# Designing a nanobody against gluconokinase

The target, a bacterial gluconokinase: MIVVLMGVSGSGKTTVGKLLAADLDWQFVDADDFHPTANVEKMRHGLPLNDDDRLPWLNSLREYLEGADSRGKSLVLACSALKHNYRDYLRADRPEVVRFVYLHGSPELIAKRQAERRGHFMPPGLLQSQFETLEPPVDAIRVDITPAPEIIAERILRELQLREAAPP

The starting nanobody: EVQLAESGGGLVEPGGSLRLSCAASGRSISDLQMGWGRQAPGKQRELVATISRRGHTLYVDSVKGRFTISRDNAKNTVYLQMNSLKPEDTAVYYCNAYERLPSGGLEESWGQGTQVTVSS

A model of the two together, with the target as the first chain:
């Protein structure tokens, strides 16, 4: 099974994802590690990615997930996956294999948490751009990010166990 | 390390077609994600299509349904079939290759480009 933690930058995907992967004894993977260098530089300078910037990134992710599934490997993927078509491409008609968890929080909460970090990677205009791009998922586990990361990971784990025990 | 040489550009009327070729050398493309980008005068280069090692294709919306990327690994060549060309498709077209780094990221290589002009 592949669990994709999605949401805007600063929603806690990496922190929660590492905790959840540790609880499951699964690999943790960060989708940002699959960007070409040009995309990394663009994000480092606070510039938003457009759709054409994401094409090689999406292809590399899909190939990675297909490889993991064919080997029977389970993992947690941290990936913004803000649009329906990105999620559909990564799912690739495998809804029983690839499942999305939406880490949702208000723009105000996320901006506040980023300002409290040594947050060097998220200018205010970039966060607003991500919320404007976000197409909230219909068929995903939705988890509020207000609690501590450990509580969020525990809630996700419980939701995954409930859905796995329930017939479609 | 991979060298890319584009060909097949030219002048075409609106609604016309062109087929671009990208001959690769120095390395087999069979292990590379390949793509096409374009740069119009005064604009930044943009990607238009990619093709994975396994043949999965992605397009930007502006060319979807009109452009087709393909690969022939035996000839070490990538193609871009461009149909229903519009004046806004006028650009220098570049072939590119993506190599997966051990760290997980992608390193890009670009060709020299071939001019496509769509003029009424």
């Amino acid at each position: 099974m592949i669990v994709v933690l999605m949401g805007v930058s600063g929603s806690g995907k990496t922190t929660v994802g590492k905790l959840l992967a540790a609880d499951l004894d699964w690999q943790f993977v960060d989708a940002d590690d699959f960007h070409p260098t040009a995309n990394v530089e663009k994000m480092r300078h606070g510039l938003p990615l457009n759709d054409d910037d994401r094409l090689p990134w999406l292809n590399s992710l899909r190939e990675y997930l297909e490889g993991a599934d064919s080997r029977g490997k389970s993992l947690v993927l941290a990936c913004s996956a803000l649009k329906h078509n990105y999620r559909d491409y990564l799912r690739a008609d495998r809804p029983e294999v690839v499942r999305f968890v939406y880490l949702h929080g208000s723009p105000e909460l996320i901006a506040k948490r980023q300002a409290e970090r040594r947050g060097h990677f998220m200018p205010p205009g970039l966060l607003q751009s991500q919320f404007e791009t976000l197409e909230p998922p219909v068929d995903a586990i939705r988890v509020d990010i207000t609690p501590a990361p450990e509580i969020i990971a525990e809630r996700i784990l419980r939701e995954l166990q409930l859905r796995e025990a329930a017939p479609p | 390390e991979v060298q890319l040489a584009e060909s097949g550009g030219g002048l075409v009327e609106p609604g016309g077609s062109l087929r671009l070729s990208c001959a690769a050398s120095g390395r087999s493309i069979s292990d590379l994600q390949m793509g096409w980008g374009r740069q119009a005068p005064g604009k930044q280069r943009e990607l238009v299509a990619t093709i994975s090692r396994r043949g999965h294709t992605l397009y930007v919306d502006s060319v979807k349904g009109r452009f087709t990327i393909s690969r022939d690994n035996a000839k070490n060549t990538v193609y871009l079939q461009m149909n229903s060309l519009k004046p806004e498709d006028t650009a220098v077209y570049y072939c590119n290759a993506y190599e997966r780094l051990p760290s997980g990221g992608l390193e890009e290589s670009w060709g020299q480009g071939t001019q496509v002009t769509v003029s009424s």

The site is largely helical. The binder's CDR2 lies along target residues L55 to E66, with CDR1 and the framework alongside, while CDR3 meets target D33 to T37. Both chains are numbered sequentially, not by an antibody scheme.

All structures and outcomes here are computed, and none is measured in an assay. Each round alters the working design, the best binder so far, and is compared with it.

## Round 1

What does T50L do in CDR2?

Predicted affinity falls sharply. Binder T50 packs against target L55 and P56 and hydrogen-bonds to N59, whereas the variant cannot be placed reliably. Leucine is larger and has no hydroxyl, so crowding and a lost hydrogen bond are both plausible causes.

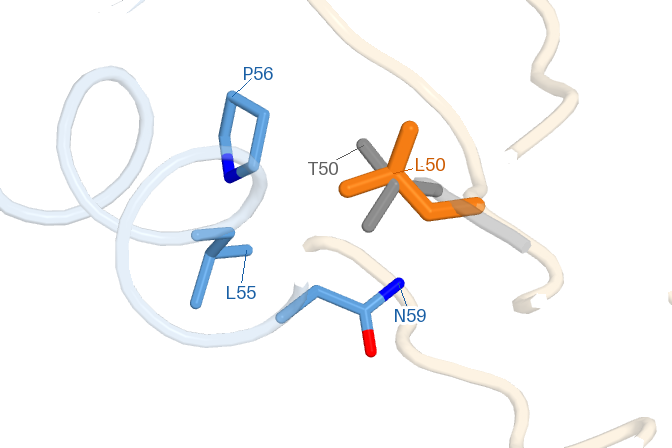
T50L beside target L55, P56 and N59, with the old side chain gray, the new one orange and target residues blue. Throughout, dashed lines are the polar contacts of just the one model drawn; a bond that most other predictions lack is treated as absent in the text.

## Round 2

How do I51Y, S52F and Y59L in CDR2 fare together with Y98V in CDR3?

They come out far behind in the prediction, with an uncertain binding mode. Originally, binder S52 hydrogen-bonds to target E63 and Y98 rests on target P36 and P56, while binder I51 and Y59 only graze the site. Added bulk in CDR2 or lost packing in CDR3 could be responsible, but no substitution can be singled out.

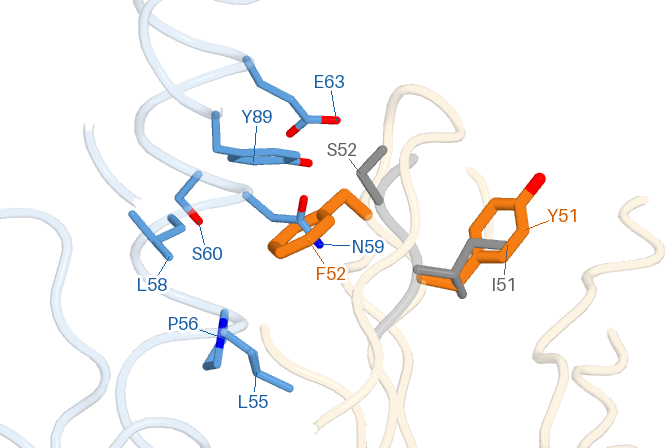
S52F and I51Y, overlaid on the earlier pose, near target N59, S60 and E63.

## Round 3

What follows from combining T50S and R53H in CDR2 with Y98F and R100E in CDR3?

The set is predicted to destabilize the complex greatly, and no dependable pose emerges. Serine lacks the methyl that may help binder T50 pack, and histidine is a poor replacement in R53's salt bridge to target E63. R100E reverses a charge beside target F34, while Y98F removes a hydroxyl near the target's prolines. Their effects cannot be separated.

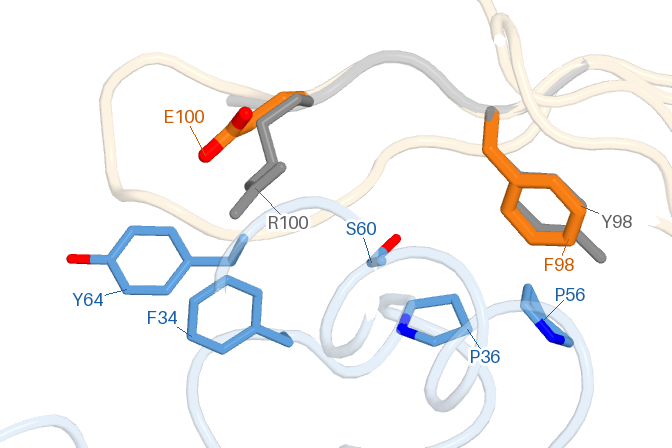
R100E and Y98F, overlaid on the earlier pose, near target F34, P36 and P56.

## Round 4

How does the complex respond to L106I in CDR3?

The substitution is predicted to be neutral, so leucine stays. Binder L106 packs on target P36 and P56 and makes backbone hydrogen bonds with H35 and T37. Isoleucine keeps P36 and T37, loses H35 and P56, and picks up F34. One set of contacts appears to be worth about as much as the other.

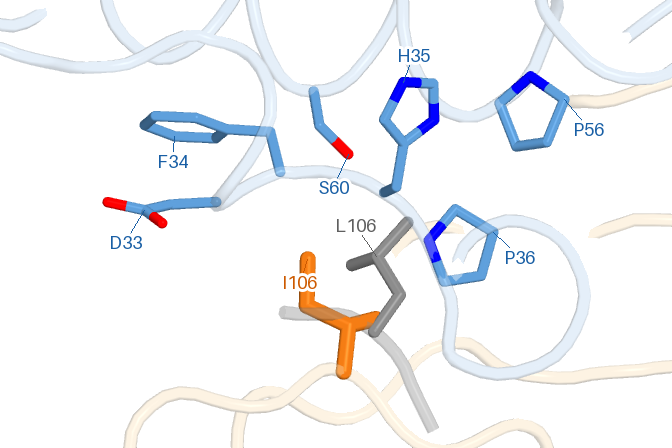
L106I among target F34, H35, P36 and P56.

## Round 5

What is the effect of S52G in CDR2?

Predicted affinity hardly moves, and serine is retained. Glycine gives up the serine's packing on target N59 and E63 and its hydrogen bond to E63, while the backbone of binder H56 gains a bond to N59. The serine's contacts seem dispensable or readily compensated.

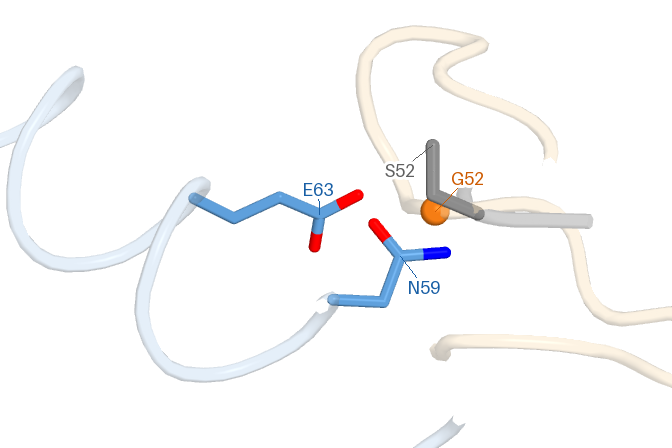
S52G next to target N59 and E63.

## Round 6

Where does L58F in CDR2 leave the design?

It lands far behind in the prediction. Binder L58 nestles against the target's L55, L58, N59 and Y89, a mostly hydrophobic patch. With phenylalanine, the binder's placement becomes unreliable. The ring is also hydrophobic, so its size or shape is the likelier problem.

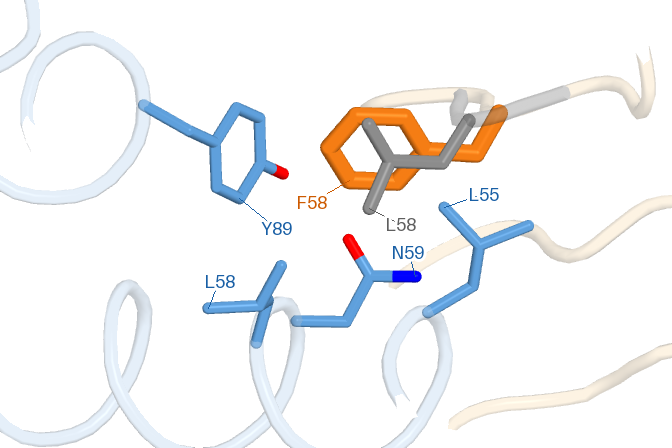
Binder substitution L58F against target L55, L58, N59 and Y89.

## Round 7

What happens with Y59K in CDR2?

The two designs finish about level in the prediction, and tyrosine remains. Either side chain merely brushes target L55, which probably explains the tolerance. Elsewhere, binder R54 gains packing on target E66 as binder Q33 and S52 lose theirs on N59.

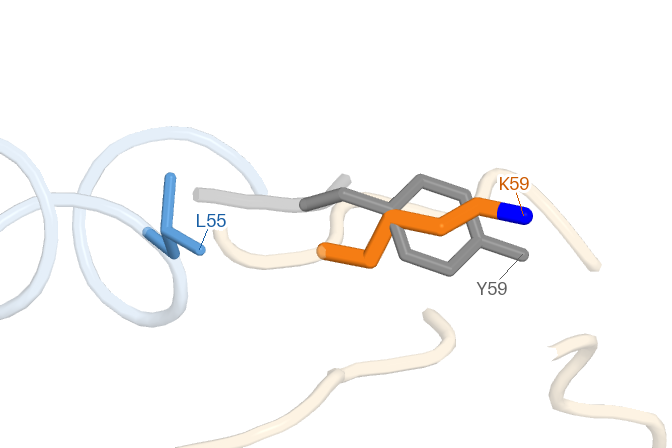
Y59K near target L55.

## Round 8

What does S52H do in CDR2?

It is predicted to be strongly deleterious, leaving no trustworthy pose. Binder S52 sits against target N59 and E63. Since glycine is tolerated here, the lost serine hydrogen bond is an unlikely explanation. A ring probably does not fit, which also agrees with the S52F combination in round 2.

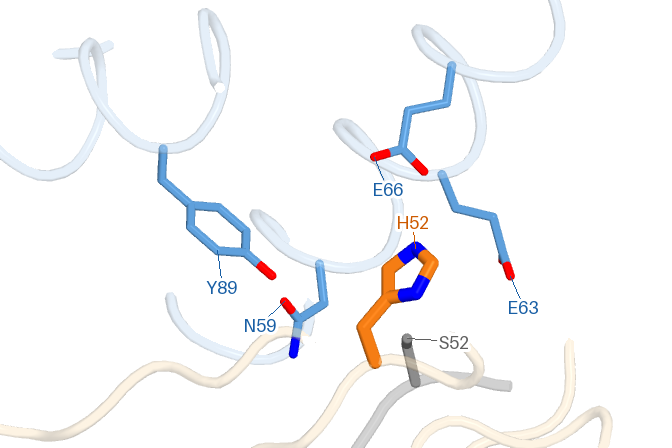
S52H with target N59, E63, E66 and Y89.

## Round 9

How does L106P fare in CDR3?

Predicted affinity falls steeply, and the pose is unresolved. Binder L106 pairs its backbone with target H35 and T37. Proline has no amide hydrogen to donate and restricts the backbone, so it plausibly disrupts a pairing that isoleucine partly preserves.

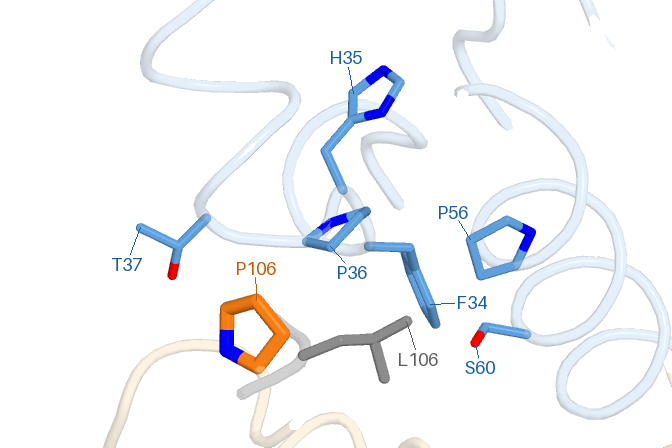
L106P beside target H35, P36, T37 and P56.

## Round 10

What comes of I51F in CDR2?

The prediction puts it far behind, without a credible placement. Binder I51 makes only glancing contact with target N59, so the contacts do not explain this result. An aromatic ring here, also present in round 2, may disturb the nanobody's own packing.

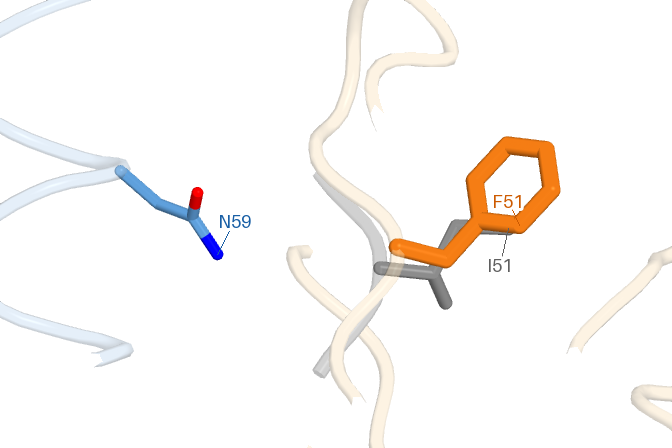
I51F near target N59.

## Round 11

What is the effect of G104R in CDR3?

Predicted affinity rises, and R104 joins the working design. Glycine only skims target D33 and F34, whereas arginine packs against both and hydrogen-bonds to Y64. Binder E107 also gains a hydrogen bond to target T37, though binder Q33 loses one to S60. The long side chain with its polar tip probably helps by reaching unused surface.

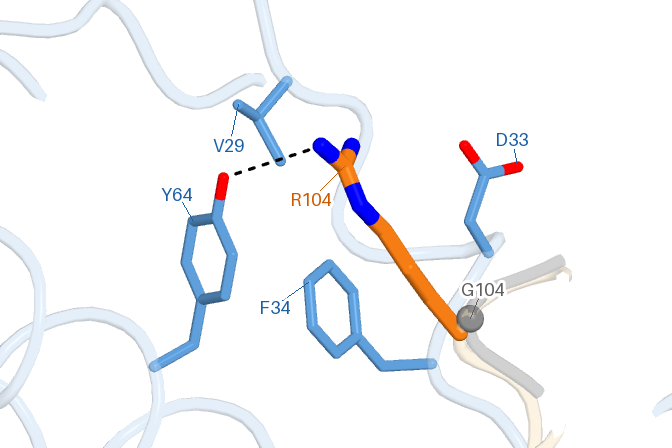
G104R with target V29, D33, F34 and Y64.

## Round 12

How does R104P at the same position compare?

It is predicted to destabilize the complex severely, so arginine stays. Proline loses target F34 and Y64 and scarcely reaches D33. Binder R100 and L106 also lose their contacts with target S60, and E107 its bond to T37. These wider losses suggest that proline reshapes the loop as well as removing the arginine's contacts.

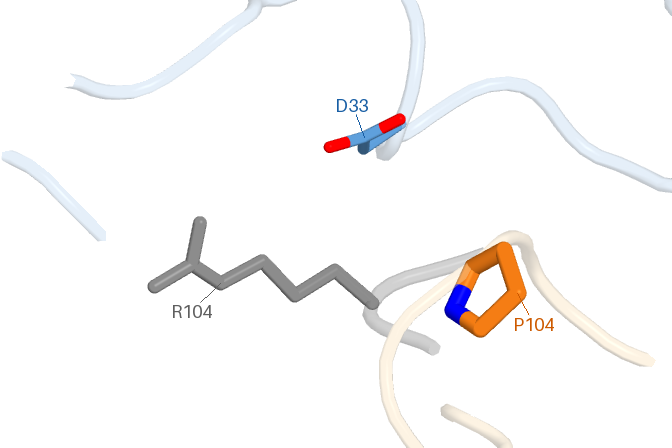
R104P near target D33, with the earlier binder overlaid on the new pose.

## Round 13

What happens with R53T in CDR2?

It comes out ahead in the prediction and is carried forward. Binder R53 forms a salt bridge with target E63. Threonine replaces this with a side-chain hydrogen bond, keeping the packing and the backbone bond to E63. A short side chain may hold the glutamate at a lower cost in flexibility, although the contacts alone do not settle why it wins.

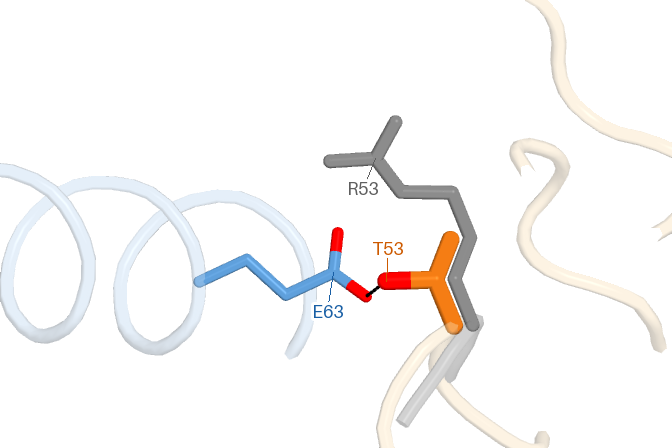
R53T against target E63.

## Round 14

How does Q33M in CDR1 fare alongside R54S, H56R and L58I in CDR2?

Together they are predicted to be highly deleterious. Methionine keeps packing but loses binder Q33's hydrogen bonds to target N59 and the P56 backbone. Serine gives up binder R54's salt bridge to target E66. The new R56 bridges to target E66 and D93 but lies near the like-charged R62.

Binder I58 keeps the leucine's contacts and adds target R62, while binder L47 loses its hold on target D52. Lost polar contacts and repulsion may outweigh the gains, but the blame cannot be divided.

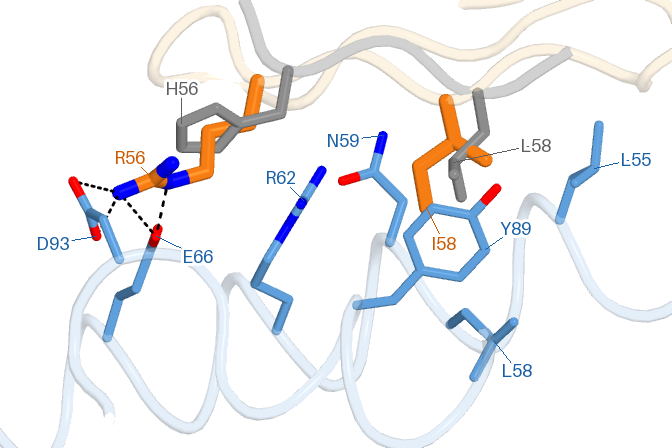
Binder substitutions L58I and H56R with target L55, R62, E66, Y89 and D93.

## Round 15

What follows from S28T in CDR1 with Y98F, R100Q and G105R in CDR3?

The combination is predicted to stabilize the complex, and all four enter the working design. Binder R105 keeps the glycine's backbone bond with target D33, adds hydrogen bonds to the backbone of D32, D33 and H35, and packs on D33 and V40. Arginine's multiple donors suit such a cluster of backbone carbonyls.

Binder F98 rests on target P56 as tyrosine did, Q100 drops the arginine's bond to target S60, and position 28 has no steady contact either way. R105 shows the most new contacts, but its contribution is not isolated.

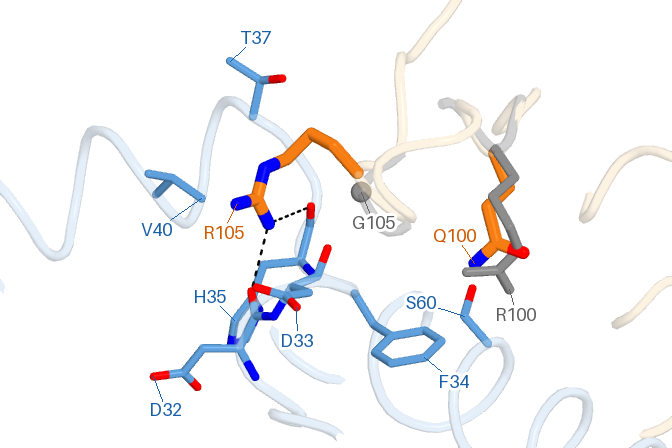
G105R and R100Q with target D32, D33, H35, V40 and S60.

## Round 16

What does S103Y do in CDR3?

Predicted affinity falls a long way. Neither serine nor tyrosine does more than graze target D33, so local contacts offer no explanation. Binder R104 loses its bond to target Y64, and binder T53 and R54 lose packing on E63 and E66, hinting at a shifted loop or pose.

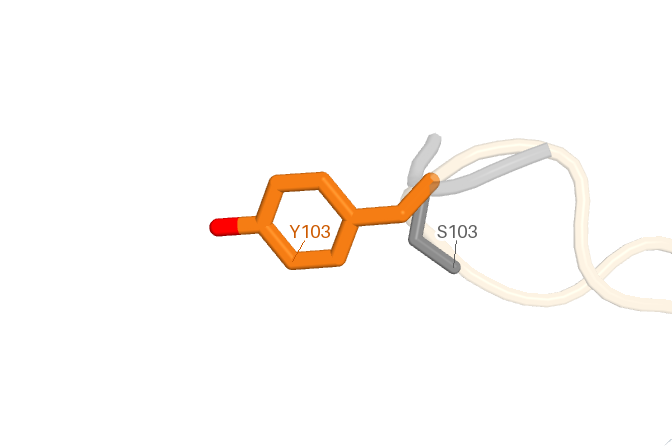
S103Y, with no target residue close enough to be drawn.

## Round 17

How does the design respond to R104G in CDR3?

The reversal is predicted to be about neutral, and R104 is kept. Here the arginine packs on target V29, D33, F34 and Y64, forms a salt bridge with D33 and hydrogen-bonds to Y64. Glycine barely reaches D33 and F34, so the contacts do not account for the tie. Substitutions adopted since round 11, perhaps the neighboring R105, may have made R104 redundant.

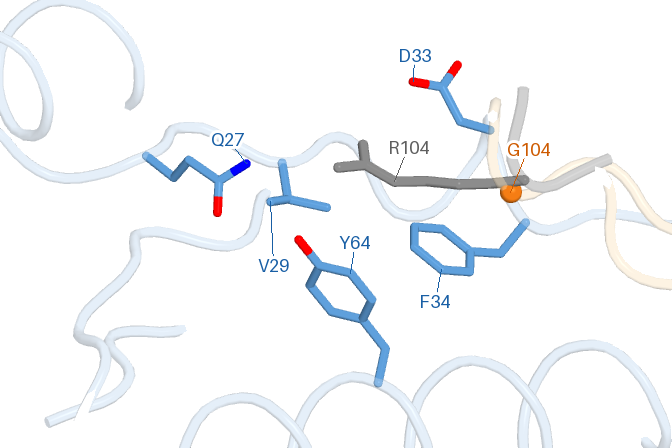
R104G with target V29, D33, F34 and Y64.

## What the predictions favor

The best design overall comes from round 15: EVQLAESGGGLVEPGGSLRLSCAASGRTISDLQMGWGRQAPGKQRELVATISTRGHTLYVDSVKGRFTISRDNAKNTVYLQMNSLKPEDTAVYYCNAFEQLPSRRLEESWGQGTQVTVSS

It carries S28T, R53T, Y98F, R100Q, G104R and G105R. Its predicted affinity is far above that of the start, and its interface is modelled with confidence.

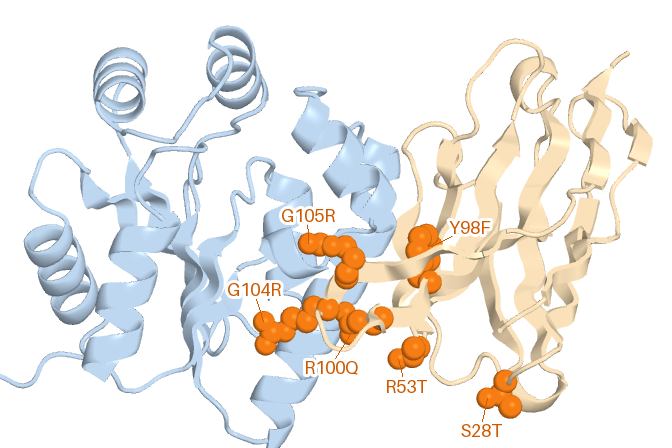
The final complex, with the target pale blue, the binder pale orange and side chains that differ from the start as orange spheres.

Along the target's L55 to E66 helix, the predictions favor a close fit of modest side chains: threonine at binder positions 50 and 53, serine or glycine at 52, and leucine at 58. Binder Q33 and R54 add polar contacts with target N59 and E66, though neither is tested alone.

Around target D32 to V40, they favor an aliphatic leucine or isoleucine at binder 106, with its backbone free to hydrogen-bond. The best design also has arginines at 104 and 105. The first helps when introduced but is later dispensable, and the second is supported only as part of a group.

The predictions disfavor leucine at binder 50, rings at 51, 52, 58 and 103, and proline at 104 or 106. Slight contact with the target does not make a position safe to change: binder 59 accepts lysine, but 51 and 103 respond badly to added aromatic bulk.